Editing a minibinder against an Actinomadura protein

Our target is an N-acetyltransferase domain-containing protein from Actinomadura.

Here is the target sequence: MRFAFGDDWLSVRDMEPPDIESFVSYWHDGGADLDFLGIDLAKLGGREDTRRRFLGLCHRGEPKDGAIGFTFRLNDAVIGYTNINILGRPKGYLHVHLTDPSVRRRGILSAIFWNSLPVLADHVLSEYPIDGLVLETRTRNVGINRVVQSVGLRPARAGHLDEPDGVAGPGEFNVYELDAATIRALAAQPVGGAS

And here is the starting minibinder: MSLEELAEILNEVLDRIEKEVKKENPEVKLRLKLIDLEDPGYDFLEVLVFIFTEDEEVAHELAKEITREFEKILKEDVDEEWVIVFKMV

Computed backbone of the complex, before any changes:
């Protein structure tokens, strides 16, 4: 699906193998600020470990492994991704990254949250045995927290996490918990806002 | 300038654009929402415009025109950082 962003088009599509090298490069070639993100290097692993994880996101319908990825594009350029990790849990854990630094701080993540992520999340809930989503965002990452809150979400809790999902190490997080009804409401057109 | 005053100015622009586009696309509606989440570490204004139409190309042309017109106002009248975001409906 695609939507307007100024003079450009934003799109969110299933992650495909040709997308992966830009994401591997983001994590291993200096694109990601590993210290700011608080990354656990043992969890991140090497370049081949990371490539393998992204390849695992490119095939839906593996219910036991339960992970799926989507690529963000600005026109035809790959600029980032989202993934949902299930791993046998009752909720999926949502992660989002803009891997192209040139597109940050332009409202692109906000546009994706308003137009695409709730619809994609609702679709994932229909295909996987989960009843909601969790977002774990470091408290110091003001940008992502503002985006999440701008669509009306608020943290269910905040505090120290010893074992955050994904490749993040321990630290201070906001935890957002989204049930199916919340995801459907975010995916629907805002009736009150229309006036 | 207050958010209320800014909203009035931006809505006047949207009303003009909506009236013009309705000449060929009577189903189109445009709606504004200003979001100012005042966090101490990252202060910016989100200018959200809902574009009600199923025609992606009409929505894109509107997004381009609205961006041009809104930037003229925001660059002059808003001191904080801002972004313009569209939701197609």
């Amino acid at each position: 699906m695609r939507f307007a962003f100024g003079d450009d088009w934003l799109s969110v599509r299933d992650m495909e193998p040709p997308d992966i090298e830009s994401f591997v490069s983001y994590w291993h070639d200096g694109g990601a600020d590993l210290d700011f993100l608080g990354i656990d290097l043992a969890k991140l692993g090497g370049r081949e470990d990371t490539r393998r994880r992204f390849l695992g996101l490119c095939h839906r319908g593996e219910p036991k492994d339960g992970a799926i990825g989507f690529t963000f594009r600005l026109n035809d350029a790959v600029i980032g991704y989202t993934n949902i990790n299930i791993l046998g849990r009752p909720k999926g854990y949502l992660h989002v990254h803009l891997t192209d630094p040139s597109v940050r701080r332009r409202g692109i993540l906000s546009a994706i949250f308003w137009n695409s992520l709730p619809v994609l999340a609702d679709h994932v809930l229909s295909e996987y045995p989960i009843d909601g989503l969790v977002l774990e965002t470091r408290t110091r990452n003001v940008g992502i927290n503002r985006v999440v809150q701008s669509v009306g979400l608020r943290p269910a809790r905040a505090g120290h996490l010893d074992e955050p999902d994904g490749v993040a190490g321990p630290g201070e997080f906001n935890v957002y918990e989204l049930d199916a009804a919340t995801i459907r409401a975010l995916a629907a057109q805002p009736v009150g806002g229309a006036s | 300038m207050s958010l209320e005053e800014l909203a009035e100015i931006l809505n006047e622009v949207l009303d003009r654009i909506e009236k013009e586009v309705k000449k060929e696309n009577p189903e189109v509606k445009l709606r504004l929402k200003l979001i100012d989440l005042e966090d101490p570490g990252y202060d910016f204004l989100e200018v959200l415009v809902f574009i009600f139409t199923e025609d992606e190309e009409v929505a894109h042309e509107l997004a381009k025109e609205i961006t041009r017109e809104f930037e003229k106002i925001l660059k002059e009248d808003v001191d904080e950082e801002w972004v313009i975001v569209f939701k197609m409906v």

Every structure and every effect on binding that we discuss comes from computation, not experiment.

We begin with A63R and M88F, made together in the starting design, our first template. Predicted affinity for the target after these edits is greatly reduced. In the template, the binder's Ala63, on its second helix, just grazes the target's Ala4 and Gly6. The binder's Met88, on its third strand, rests against target Phe3 and Ala4 and makes a backbone hydrogen bond to Asn115. The variant has no reliable bound arrangement, so we cannot read its contacts. A long arginine might crowd the target backbone, but this step cannot separate the two edits. We keep the template.

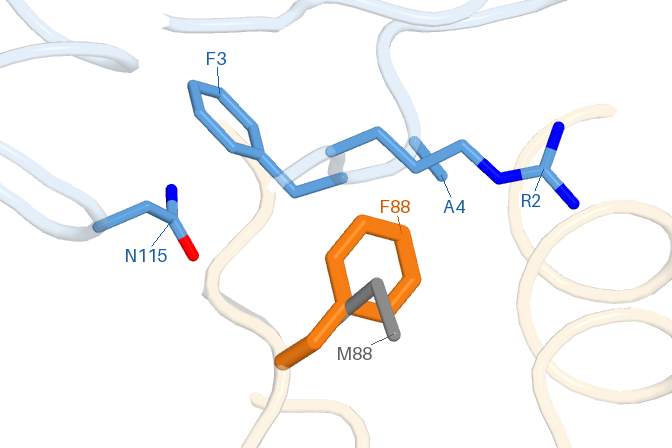
M88F, with the variant laid onto the earlier design's pose, shows the old side chain in gray, the new one in orange, and target Arg2, Phe3, Ala4 and Asn115 in blue. Only one of the repeated predictions is pictured each time, with dashes for its possible hydrogen bonds; the text goes by what most predictions agree on, which may be fewer bonds.

The next step pairs E38D with V85M. With these edits, the modelled complex seems far more loosely bound. The binder's Glu38 is a loop residue that only brushes target Arg146, whereas its Val85, on the third strand, sits against Ser110 and Ala111 in a target helix. Again the binder cannot be placed with confidence. Valine is compact and well suited to a strand, so a longer methionine may fit poorly here, though the loop edit could also contribute. Neither is kept.

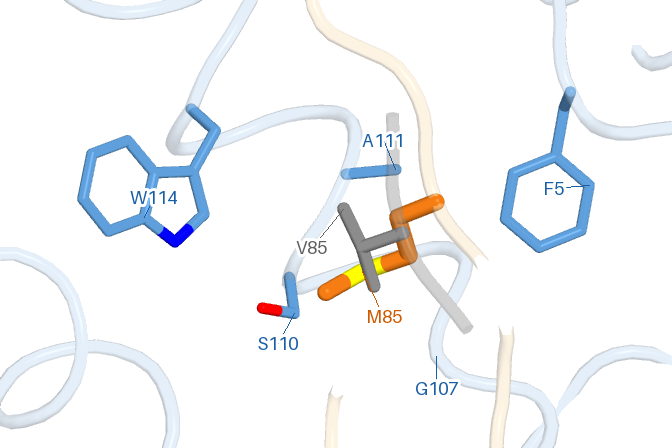
V85M is shown with target Phe5, Gly107, Ser110, Ala111 and Trp114.

Now we combine D39Y with M88F. Binding affinity following this pair is predicted to be lower. In the binder's loop, Asp39 forms a salt bridge with target Arg146. Tyrosine gives that up, lying against Val142 and Asn145 and hydrogen bonding to Asn174 and the Thr139 backbone. Phe88 retains the contacts that methionine made. Elsewhere, the binder loses its hydrogen bonds from Leu37 to Arg146 and from His60 to Trp9, and the packing of Lys87 on Pro190. The new contacts apparently fail to cover the losses, and the template stays. Notice that Phe88 can be accommodated, which casts suspicion on Arg63 in our first step.

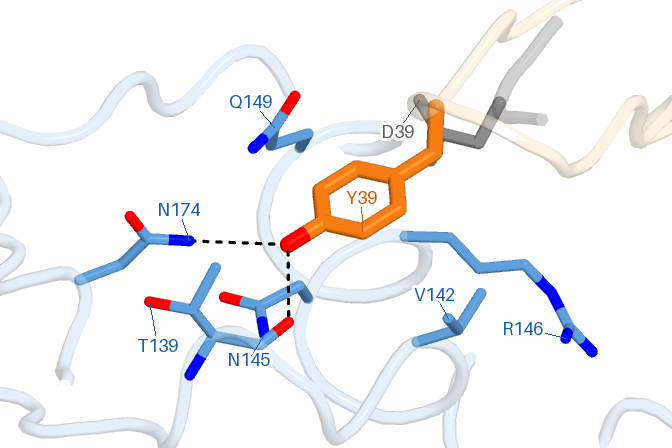
D39Y is shown with target Thr139, Val142, Asn145, Arg146, Gln149 and Asn174.

Next come E46D and E56R. Affinity for the target after these edits is computed to be sharply reduced. From the binder's second strand, Glu46 hydrogen bonds to target Ser110, Trp114 and Ser150. The shorter aspartate leaves those partners and pairs with Arg146, while the binder's Leu37 loses its backbone bond to that arginine. On the second helix, Glu56 has a salt bridge to target Arg2 and leans on Trp9. Arginine at this position puts positive charge next to positive charge. Either change could plausibly hurt, and we carry neither forward.

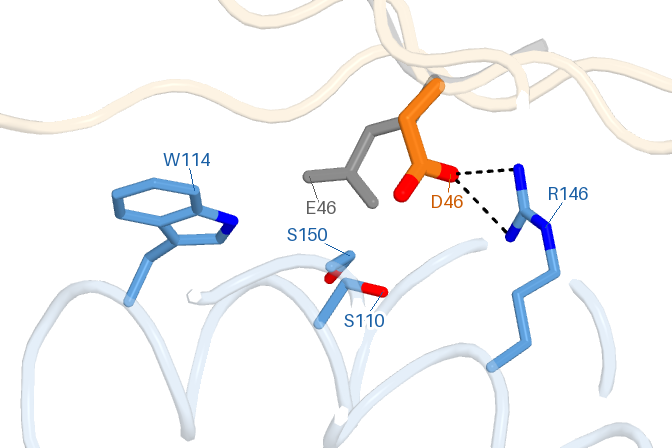
E46D is shown with target Ser110, Trp114, Arg146 and Ser150.

Let us try a single edit, F44H. With it, the complex seems more loosely bound in the model. The binder's Phe44, in a loop, lies against target Arg146 and hydrogen bonds to it through the backbone. Histidine preserves both interactions and adds a side-chain hydrogen bond. The contacts therefore do not explain the decline, and an extra hydrogen bond is evidently no guarantee of a gain. The template is unchanged.

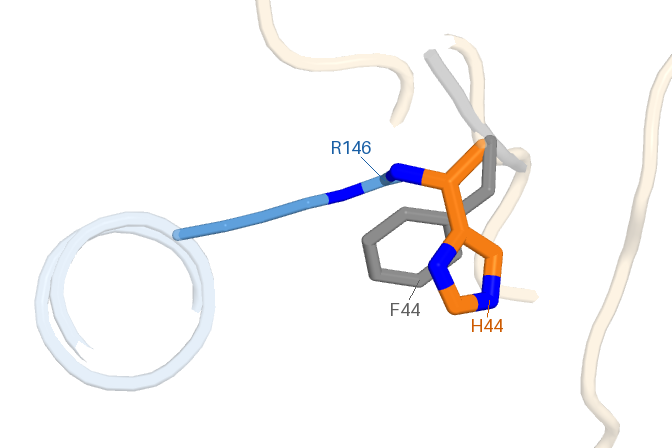
F44H is shown with target Arg146.

We move to the binder's last residue with V89M. Predicted binding affinity following this edit turns out about the same. Val89 packs against target Gln189, while methionine only skims Gln189, Pro190 and Val191. The binder's Phe50 and Lys87 also come away from Pro190. Since these losses cost so little, packing on this loop near the target's end is probably peripheral. We stay with valine.

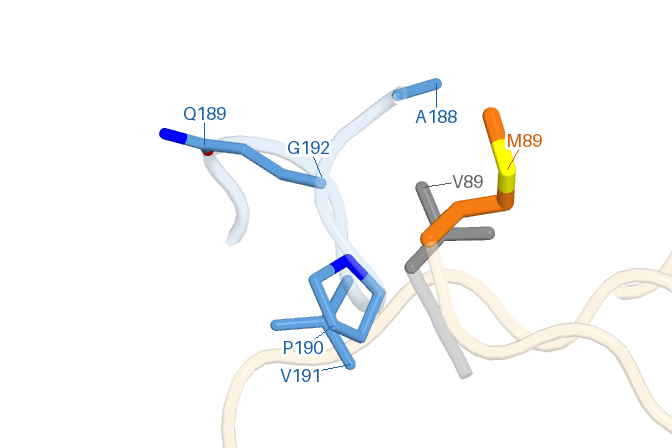
V89M is shown with target Ala188 through Gly192.

On the binder's second helix, we now make E57A and H60F. Expected affinity for the target after the two edits is reduced. Glu57 has a salt bridge with target Arg2, and alanine makes no lasting contact. His60 nestles among target Ala4, Asp7, Asp8 and Trp9, hydrogen bonding to Trp9 and to the backbone of both aspartates. Phenylalanine touches the same residues, but its ring has no nitrogen to make those bonds. Both edits remove polar interactions, so we cannot yet apportion the loss. Both are dropped.

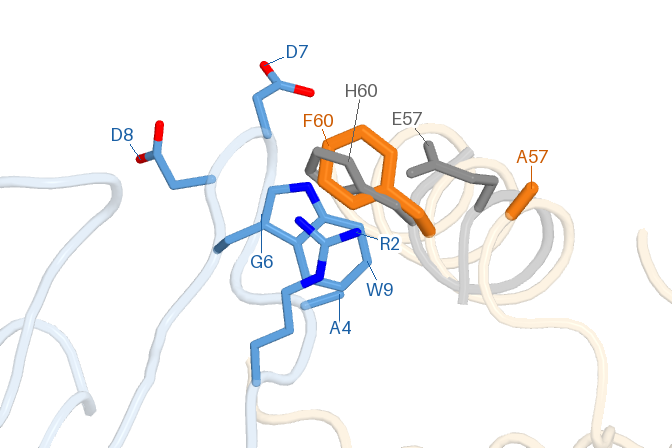
H60F and E57A are shown with target Arg2, Ala4, Gly6, Asp7, Asp8 and Trp9.

Here is E46D by itself. With this edit, the predicted complex seems more loosely bound. As before, the binder's aspartate exchanges the hydrogen bonds to target Ser110, Trp114 and Ser150 for a salt bridge with Arg146. The charge is the same and the side chain is just one methylene shorter, so reach appears to be what matters. The drop is smaller than when E56R came along, suggesting that the charge reversal beside Arg2 did additional harm. Glu46 remains.

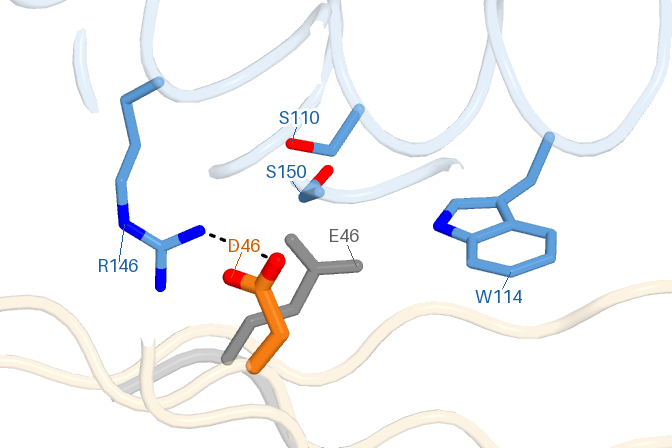
E46D, made alone, is shown with target Ser110, Trp114, Arg146 and Ser150.

Our next edit is K64N. Computed binding affinity following it is essentially unchanged. The binder's Lys64, on the second helix, lies against target Asp7. Asparagine keeps that contact and adds a hydrogen bond, and the binder's Ile35 gains a backbone bond to Arg146. These additions bring no clear benefit, perhaps because they merely offset the loss of a positive charge near the aspartate. The template keeps its lysine.

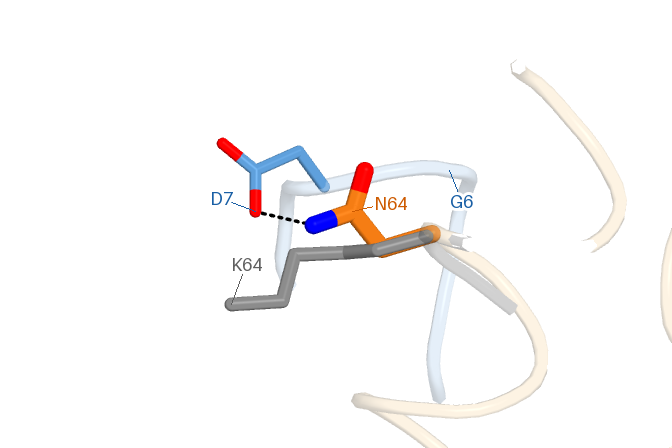
K64N is shown with target Gly6 and Asp7.

Now we take H60F alone. Modelled affinity for the target after this edit is greatly reduced. The binder's new ring still packs on target Ala4, Asp7, Asp8 and Trp9, but the histidine's hydrogen bonds are gone, and binder Val89 slips off Gln189. We can infer that this site needs a ring that also satisfies the polar groups it covers. Curiously, the loss is larger than with E57A included, and the contacts offer no clear reason. His60 stays.

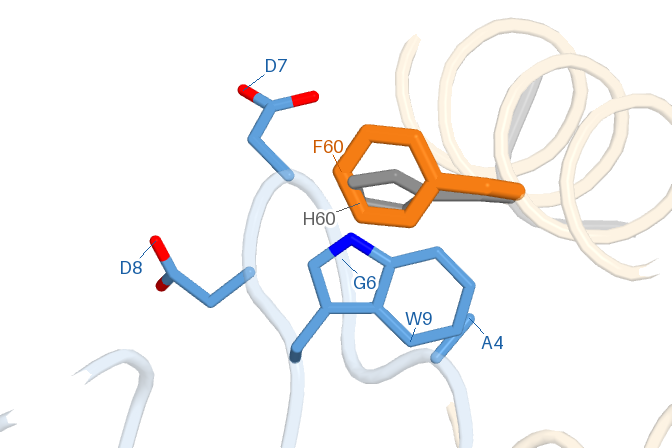
H60F, made alone, is shown with target Ala4, Gly6, Asp7, Asp8 and Trp9.

One turn back along that helix, we try E57Q. With this edit, the complex seems just as tightly bound in the prediction. The binder's Glu57 gives up its salt bridge to target Arg2, and the neutral glutamine makes only glancing contact with Arg2 and Trp9. That bridge looks dispensable, possibly because the neighboring Glu56 already pairs with the same arginine. There is no gain, so the template stands.

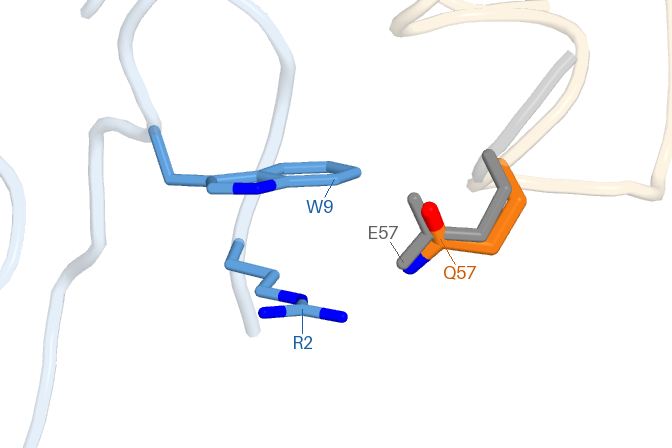
E57Q is shown with target Arg2 and Trp9.

The following step joins L37P and V85N. Binding affinity with this pair is predicted to be far lower. The binder's Leu37, in a loop, packs against target Arg146, Gln149 and Ser150, with a backbone hydrogen bond to Arg146. Val85, you will recall, sits on Ser110 and Ala111. No trustworthy complex emerges for the variant. Proline restricts the backbone, and asparagine puts a polar group into a nonpolar contact, so either could be responsible. Both replacements of Val85 have accompanied large losses, but neither was made alone. We discard the pair.

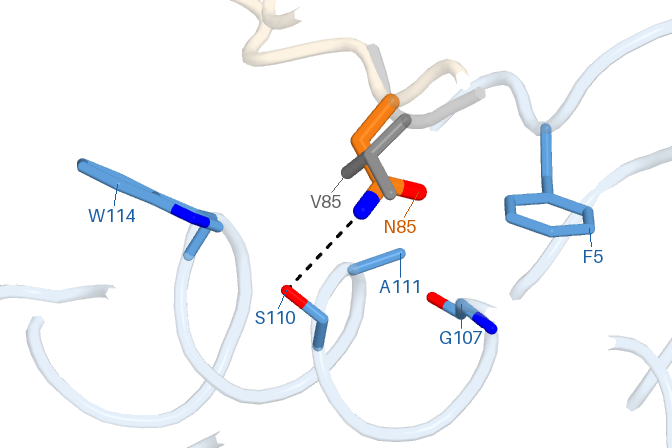
V85N is shown with target Phe5, Gly107, Ser110, Ala111 and Trp114.

We turn to F50L, on the binder's second strand. Predicted affinity for the target after this edit is improved. Phe50 rests on target Pro190, whereas the smaller leucine has no consistent contact with the target in this model. The contacts alone do not account for the gain, although less bulk might let the surrounding residues settle more comfortably. The Leu50 design becomes our template.

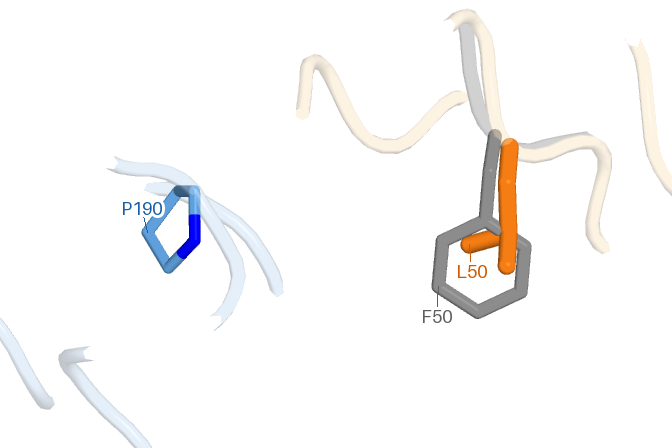
F50L is shown with target Pro190.

On that template we make K87F. With this edit, the modelled complex seems much more loosely bound. The binder's Lys87, on the third strand, now lies along target Trp114, Gln189 and Pro190. With phenylalanine there is no dependable bound structure to inspect. A lysine offers a slim, flexible hydrocarbon stretch and a charged tip that can stay in water, and a rigid ring may be unable to follow the same path. We retain Lys87.

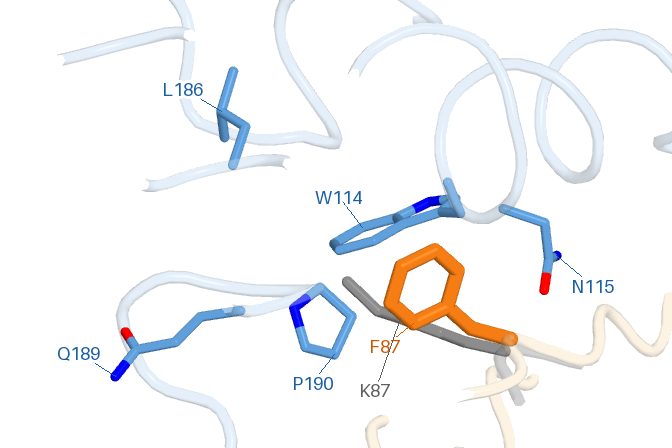
K87F is shown with target Trp114, Asn115, Leu186, Gln189 and Pro190.

We return to the second helix for A63S. Computed binding affinity following this edit turns out higher. Where the binder's alanine hardly reaches target Ala4 and Gly6, serine makes a hydrogen bond to the Gly6 backbone. The binder's Lys87 also gains a bond to the backbone of Gln189. A hydroxyl seems to supply a polar partner with very little added volume, which fits our suspicion that arginine was too large here. Ser63 joins Leu50 in the template.

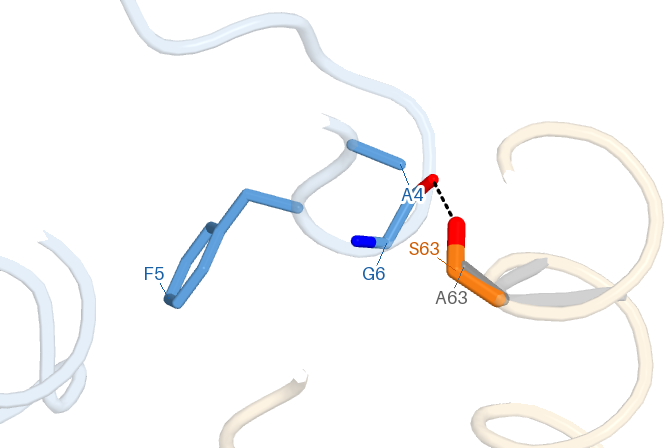
A63S is shown with target Ala4, Phe5 and Gly6.

Next is L37R. Affinity for the target after this edit is expected to be reduced. In the current template, the binder's Leu37 packs on target Arg146 and Gln149. Arginine keeps only the Gln149 contact and brings its charge close to target Arg154. Binder Leu50, which does touch Pro190 in this template's model, loses that contact. Repulsion on an already positive part of the target is a likely cause, and we keep the leucine.

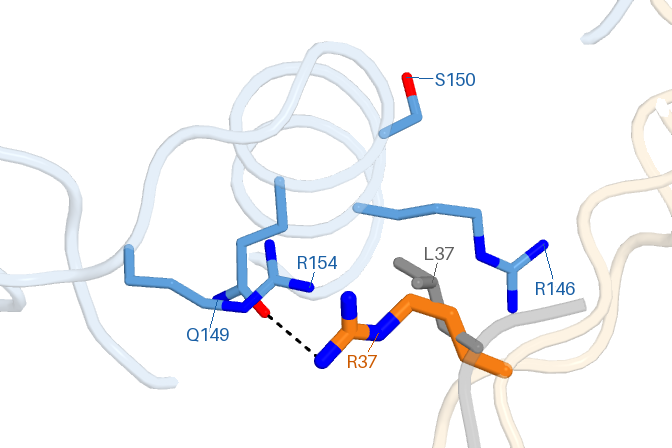
L37R is shown with target Arg146, Gln149, Ser150 and Arg154.

Now consider A59D. With this edit, the predicted complex seems far more loosely bound. The binder's Ala59, on the second helix, makes only faint contact with target Ala4, and the aspartate variant cannot be confidently positioned. A carboxylate here may be shielded from water without a compensating partner, or it may disturb the helix. A residue with little contact is not necessarily free to change. Ala59 stays.

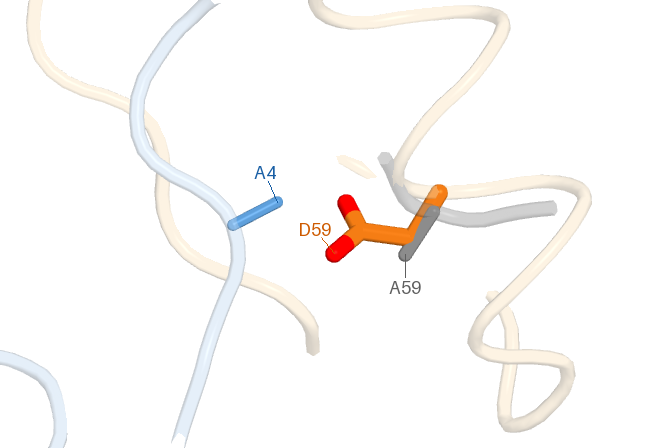
A59D is shown with target Ala4.

We then combine two loop edits, P40Q and F44H. Predicted binding affinity following this pair turns out higher. The binder's Pro40 has no persistent target contact, and glutamine just reaches Gln149 and Arg154. His44 packs on target Arg146 as phenylalanine did, but hydrogen bonds through its side chain in place of its backbone. Binder Tyr42 gains packing on Gln149 and Val85 on Gly107, while Leu37 leaves Arg146. Removing the proline may let the loop rearrange to suit histidine. However, F44H alone was unfavorable on an earlier template, and P40Q was never tried alone, so neither can take the credit. We keep both.

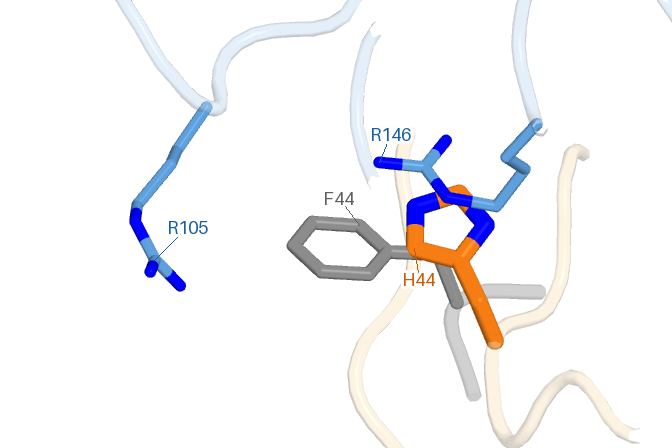
F44H is shown with target Arg105 and Arg146.

That gives us the best design overall, carrying P40Q, F44H, F50L and A63S. It has a confidently modelled interface and is predicted to bind far better than the starting design.

Its sequence is: MSLEELAEILNEVLDRIEKEVKKENPEVKLRLKLIDLEDQGYDHLEVLVLIFTEDEEVAHELSKEITREFEKILKEDVDEEWVIVFKMV

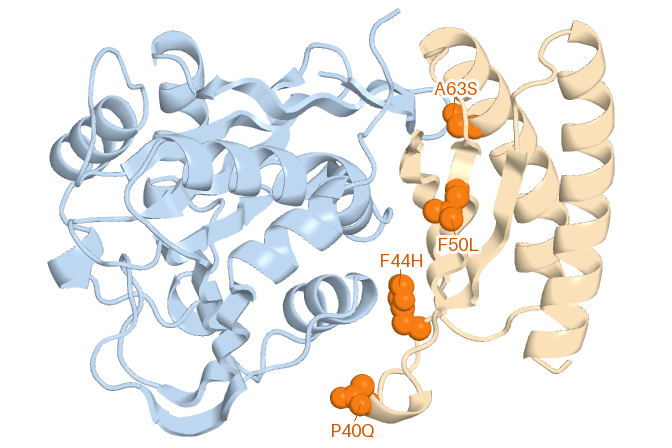
The whole final complex is shown with the target in pale blue, the binder in pale orange, and the side chains that differ from the start as orange spheres.

So what does this target want from a binder? Against its first residues, the predictions favor a polar ring at binder position 60, with histidine bonding to Trp9 and the backbone around Asp7. They favor small neighbors, alanine at 59 and serine at 63, and probably an acid at 56 facing Arg2. Binder Glu46 needs its full length to reach target Ser110, Trp114 and Ser150. Along the third strand, the models retain compact valines at 83 and 85, a flexible lysine at 87, and backbone bonds to target Asn115. Near target Arg146 and Gln149, they favor leucine at 37 and retain Tyr42, with His44 supported only alongside Gln40. Leucine is preferred to phenylalanine at 50, while 57, 64 and 89 tolerate the substitutions tried.

The predictions argue against positive charge near target Arg154 and probably Arg2, against aspartate at binder position 59 or a rigid ring at 87, and against giving up the hydrogen bonds of Glu46 and His60, even for a side chain of similar charge or shape.